User: The target is the bacteriocin immunity protein from Enterococcus cecorum.

Target sequence: MHVHEVKNYIHQLYNLLIKRKNESTAIYDITDCLFQVYQKVELVKNPEMMISALSNYIYVVSLNGRVQYSKEEANIISKIAQSGNAAGLNVKYRSDYTDKSQFYSFIERIPYREQKR

Starting minibinder: STPAEQEARFRYLVRRFVRLMGQLEALQQELVRVRAEKARSGGARGAALAREERRVERLVLARQLQVQSTALQANLPPDN

Every structure and outcome here is predicted, and none is measured.

The first step is Glu57Gln+Gln64Asp+Ala71Asp, in binder helix 2. The original residues meet target Leu89, the Asn85 backbone and Tyr59, respectively. Should we expect the binder to improve?

Advisor: No, expect a large decline. The variant cannot be placed reliably on the target. New acidic groups may be costly to bury, but no single mutation can be blamed.

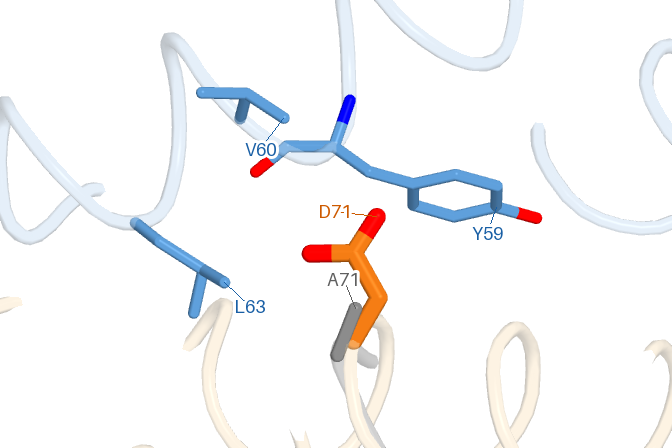
Ala71Asp is overlaid on the earlier pose, with the old side chain gray, the new one orange and target Tyr59, Val60 and Leu63 blue. The close-ups each come from a single predicted structure, whose polar contacts are dashed; the description keeps to bonds found in a majority of the models.

User: Binder Met21, in helix 1, touches target Tyr97. Does Met21Arg leave binding better or worse than the start?

Advisor: Neither; predicted binding is about equal. Arginine also reaches Tyr97, perhaps using its long stem as methionine does. The starting design stays.

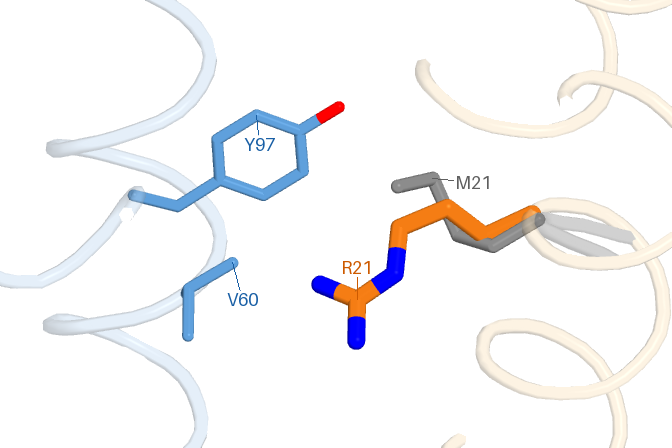
Met21Arg is shown with target Val60 and Tyr97.

User: Binder Phe10, in helix 1, lies against target Arg66. Does Phe10Arg enhance affinity?

Advisor: No, predicted affinity is diminished. Arginine hydrogen-bonds to the target's Leu63 backbone and still touches Arg66, but trading an aromatic ring for a repelling charge probably outweighs that bond.

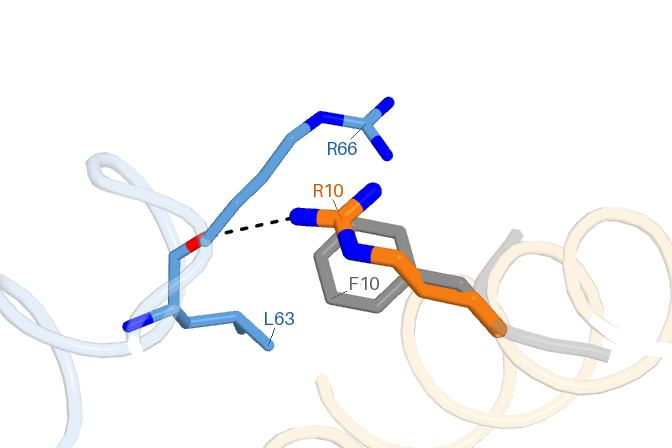
Phe10Arg is shown with target Leu63 and Arg66.

User: In binder helix 2, Ala71 touches target Tyr59, Ala74 grazes target Leu63, and Asn75 hydrogen-bonds to the target backbone at Ser62, Val67 and Tyr69. Does Ala71Trp+Ala74Phe+Asn75His hold on more tightly?

Advisor: Seemingly not; its modelled grip loosens greatly. Tryptophan adds target Tyr69, Ala74 and Ile77, and both other rings meet target Leu63. However, binder Leu72 loses target Tyr59 and Ile77, suggesting that the added bulk disturbs the helix's fit.

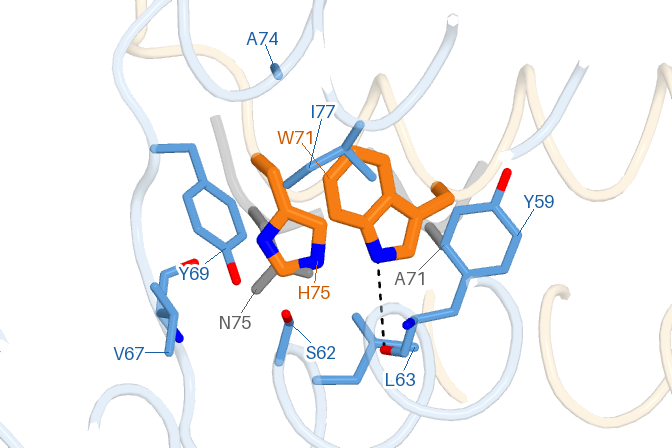
Asn75His and Ala71Trp are shown with target residues including Tyr59, Leu63 and Tyr69.

User: Binder Val60 touches target Leu89, while binder Gln64 and Ala71 meet target Asn85 and Tyr59. Should we expect improvement from Val60Ser+Gln64Leu+Ala71Leu?

Advisor: No, expect a steep decline. No dependable pose emerges, so contacts cannot explain it. Both variants altering binder positions 64 and 71 together share this result, hinting that at least one is sensitive.

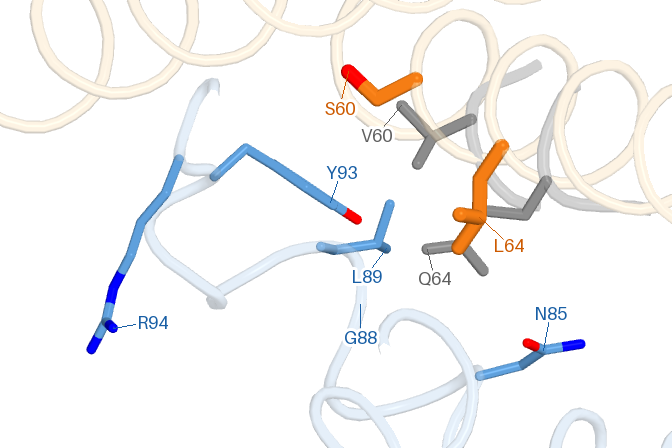
Gln64Leu and Val60Ser are shown with target residues including Asn85, Gly88 and Leu89.

User: Binder Asn75 nestles among target Ser62, Val67 and Tyr69. Tell me whether the Asn75Leu variant binds the target better or worse than the start.

Advisor: Better, by prediction, making this the best design so far. Leucine contacts target Ser62, Leu63 and Tyr69 and keeps the backbone-to-backbone bond with Tyr69, while binder Leu76 gains target Ala74. Asparagine's side-chain hydrogen bonds may not have repaid the cost of taking its amide out of water.

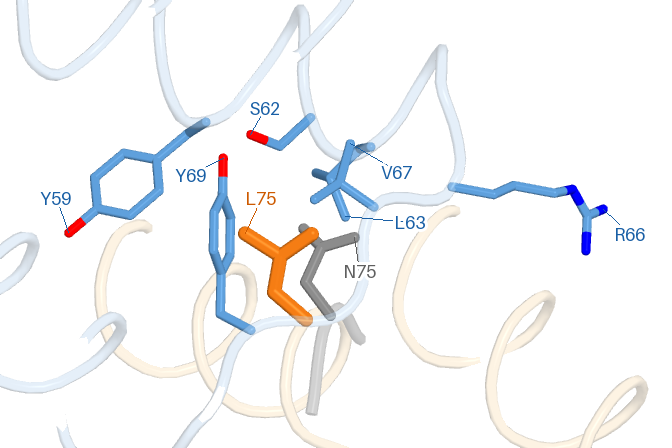
Asn75Leu is shown with target residues including Ser62, Leu63 and Tyr69.

User: Binder Phe17, in helix 1, touches target Val60 and Leu63. Binder Gln64 bonds to target Asn85, and Pro77, in the binder's closing loop, skims target Gln68 and Tyr69. Does adding Phe17Tyr+Gln64Met+Pro77Arg enhance affinity?

Advisor: No, computed affinity is comparable, so these are not kept. On the target, tyrosine retains only Leu63, methionine touches Asn85 and Gly88 without hydrogen bonds, and arginine bonds to the Gln68 and Tyr69 backbone but nears positive Arg20. Gains and losses may cancel.

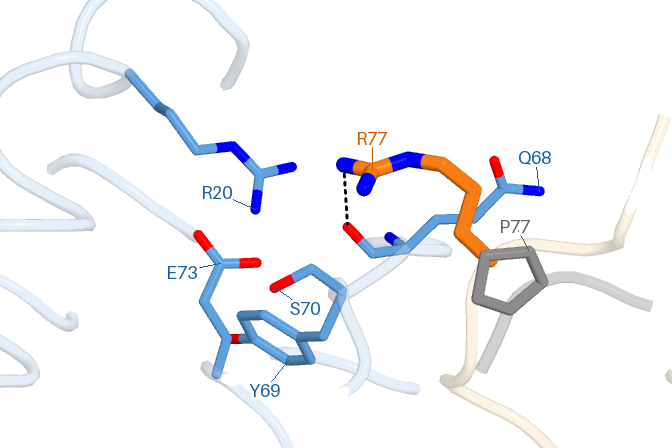
Pro77Arg is shown with target residues including Arg20, Gln68 and Tyr69.

User: Binder Phe17 touches target Val60 and Leu63, binder Leu61 touches target Leu89, and binder Gln68 meets target Tyr59, Ala81 and Asn85. Does Phe17Val+Leu61Val+Gln68Glu grip more tightly?

Advisor: Seemingly not; its predicted grip is much looser. Binder Val61 keeps its partner, but Val17 loses target Val60, and glutamate lacks glutamine's hydrogen bond to target Asn85. Thinner packing and a partly buried charge could both contribute.

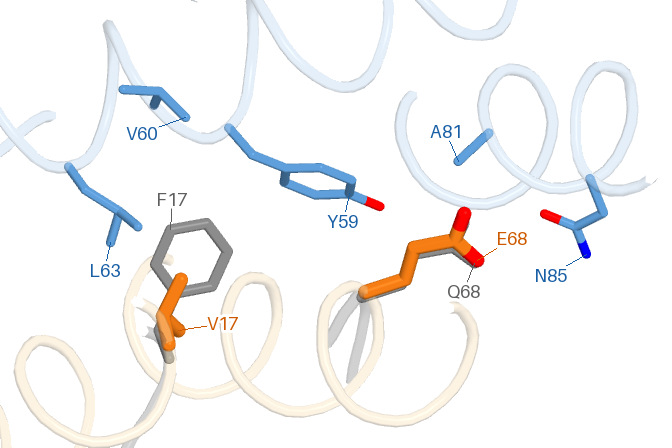
Gln68Glu and Phe17Val are shown with target Tyr59, Val60, Leu63, Ala81 and Asn85.

User: Phe17Tyr+Val60Ile+Pro77Arg revisits the binder residues beside target Leu63 and Tyr69, and changes the valine against target Leu89. Should we expect improvement?

Advisor: Yes, improvement is expected, and all three join Asn75Leu in the best design so far. Tyrosine and arginine repeat their earlier contacts, and isoleucine stays against target Leu89. The difference from the Gln64Met combination could reflect fuller packing by isoleucine, retention of binder Gln64, or both.

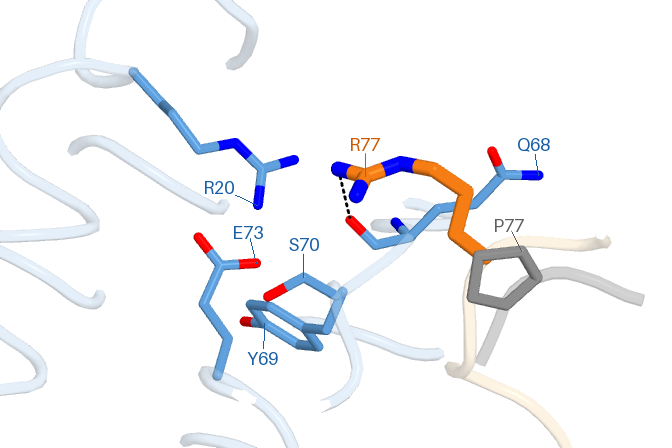
Pro77Arg is shown with target Arg20, Gln68, Tyr69, Ser70 and Glu73.

User: Binder Leu72, in helix 2, sits among target Tyr59, Ala74, Ile77 and Ser78. Is binding better or worse with Leu72Met?

Advisor: Neither; modelled binding looks about equal, so leucine stays. Methionine loses only target Ser78, suggesting that a similarly sized hydrophobic side chain suffices.

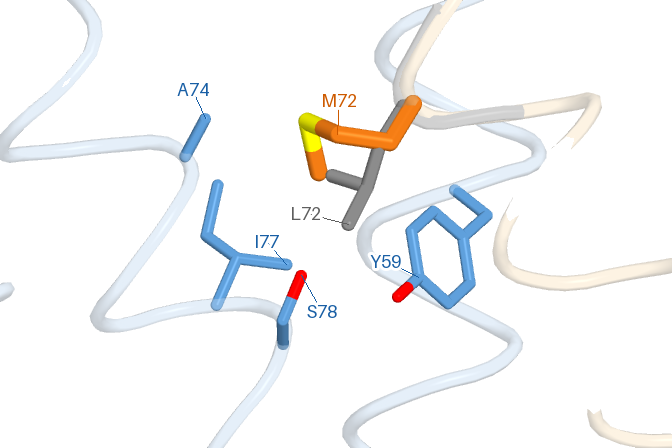
Leu72Met is shown with target Tyr59, Ala74, Ile77 and Ser78.

User: Met21Thr+Leu72Ile+Arg77Ala changes that same leucine, the methionine on target Tyr97 and the arginine along target Gln68 and Tyr69. Is affinity enhanced?

Advisor: No, predicted affinity is comparable, and none is kept. Threonine has no stable contact, isoleucine loses target Ser78, and alanine retains only the backbone bond to target Tyr69. Binder Tyr17 gains target Val60. The lost contacts seem to be minor or compensated.

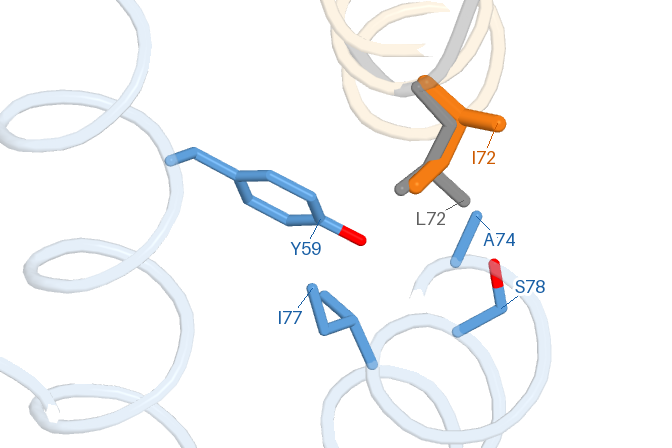
Leu72Ile is shown with target Tyr59, Ala74, Ile77 and Ser78.

User: Binder Arg11, in helix 1, and Arg77 lie near target Arg66 and Arg20, respectively, while binder Ala74 grazes target Leu63. Should Arg11Glu+Ala74Leu+Arg77Asp improve the binder?

Advisor: No, expect a large decline. Both like-charge pairings vanish, but neither acid forms a salt bridge, and aspartate keeps only the backbone bond to target Tyr69. Leucine presses on target Leu63 while binder Leu76 loses target Ala74, possibly reflecting crowding.

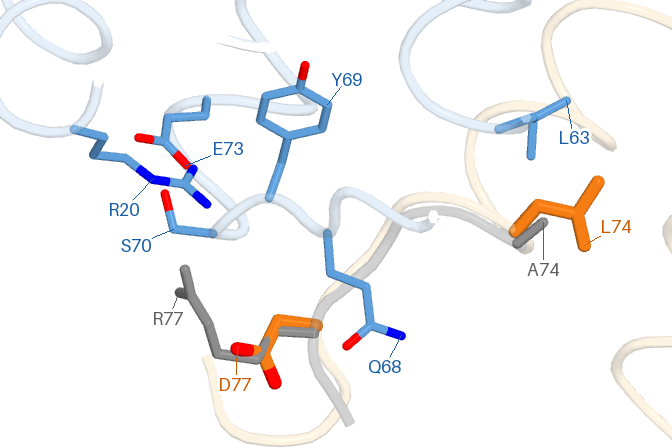
Arg77Asp and Ala74Leu are shown with target residues including Arg20, Leu63 and Tyr69.

User: Binder Phe10 now touches target Leu63 and Arg66, binder Gln68 bonds to target Asn85, and binder Ala74 lies by target Leu63. Does Phe10Arg+Gln68Glu+Ala74Ile bind better or worse?

Advisor: Far worse, by prediction. Arginine again faces target Arg66, glutamate loses target Ala81 and Asn85, and isoleucine leans on target Leu63. Repulsion, lost contacts and extra bulk may all contribute.

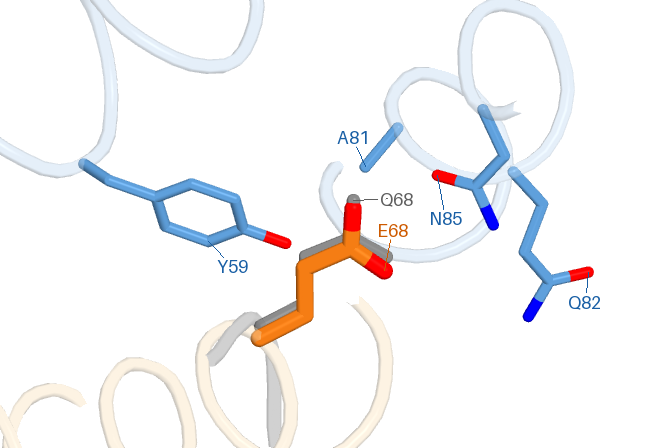
Gln68Glu is shown with target Tyr59, Ala81, Gln82 and Asn85.

User: Ala74Gln alone replaces the binder alanine that just brushes target Leu63. Does this variant hold on more tightly?

Advisor: Seemingly not; its computed grip loosens sharply. Glutamine contacts target Leu63, and other contacts shift: binder Tyr17 and Leu75 gain target Tyr59, binder Leu72 loses it, and binder Arg77 loses its bond to target Gln68. Every variant enlarging this alanine fares far worse, suggesting there is little room here.

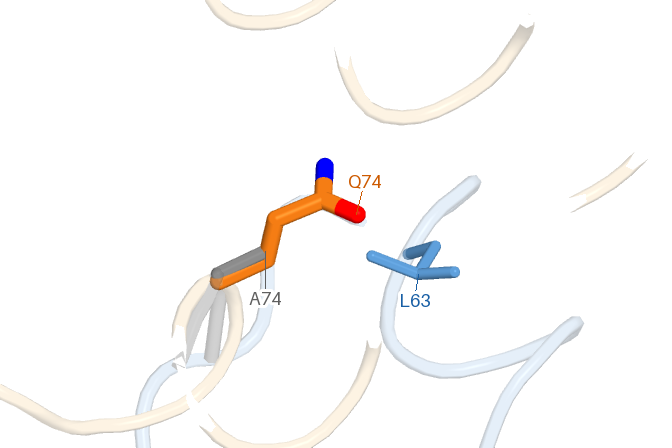
Ala74Gln is shown with target Leu63.

User: Binder Leu75 contacts target Ser62, Leu63 and Tyr69. Does Leu75Ser enhance affinity over the best design so far?

Advisor: No, expected affinity is comparable, so leucine stays. Serine keeps only target Tyr69, including the backbone bond. Leucine's earlier gain may therefore owe more to removing asparagine than to hydrophobic packing, though the contacts do not settle this.

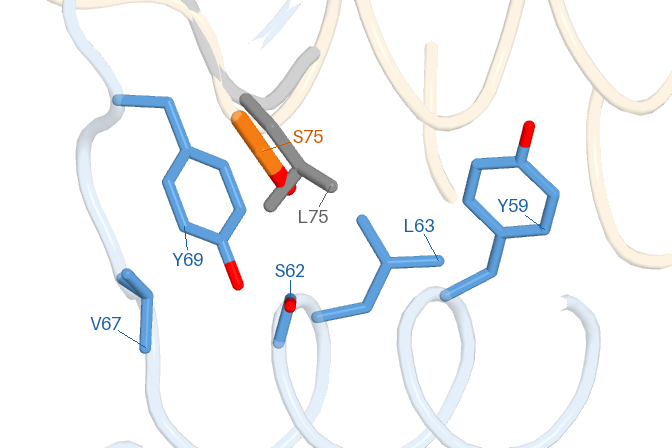
Leu75Ser is shown with target residues including Ser62, Leu63 and Tyr69.

User: Leu76, in the binder's loop, rests against target Lys71 and Ala74. Does Leu76Phe tighten the hold?

Advisor: Seemingly not; the predicted hold loosens. The ring meets target Ser70 and Lys71 but leaves Ala74, and binder Arg77 loses its bond to target Gln68. The larger side chain may displace the loop.

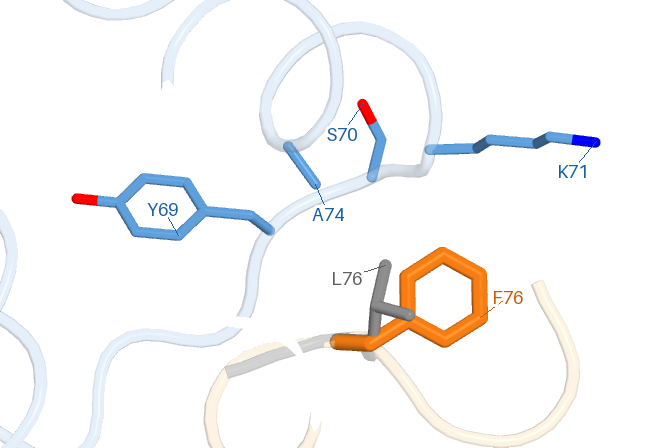
Leu76Phe is shown with target Tyr69, Ser70, Lys71 and Ala74.

User: Which design is best overall?

Advisor: The one carrying Phe17Tyr+Val60Ile+Asn75Leu+Pro77Arg. It is predicted to bind far better than the start, with a confidently modelled interface.

Its sequence: STPAEQEARFRYLVRRYVRLMGQLEALQQELVRVRAEKARSGGARGAALAREERRVERLILARQLQVQSTALQALLRPDN

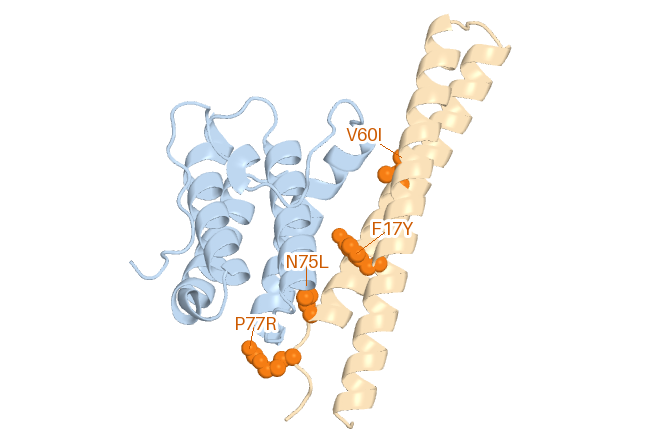
The final complex shows the target in pale blue, the binder in pale orange and the mutated side chains as orange spheres.

User: What does this target want from a binder?

Advisor: The predictions favor a closely seated helix 2. Binder Ala74 should stay small beside target Leu63, while position 72 accepts leucine, methionine or apparently isoleucine against target Tyr59 and Ile77. At binder position 75, leucine beats asparagine and serine roughly matches leucine, all keeping the backbone bond to target Tyr69. Elsewhere on the binder, aromatic Phe10 suits target Arg66, and aliphatic Leu76 suits target Lys71 and Ala74.

With support only from combined mutations, the predictions also favor binder Ile60 against target Leu89, neutral binder Gln64 and Gln68 bonding to target Asn85, and small binder Ala71 against target Tyr59. Binder positions 21 and 77 look more forgiving, and Tyr17 has no isolated benefit.

They argue against arginine at binder position 10, phenylalanine at 76 and, less certainly, acids at 64, 68 or 71 and bulk at 71. Above all, they disfavor enlarging binder Ala74, even when that adds contacts.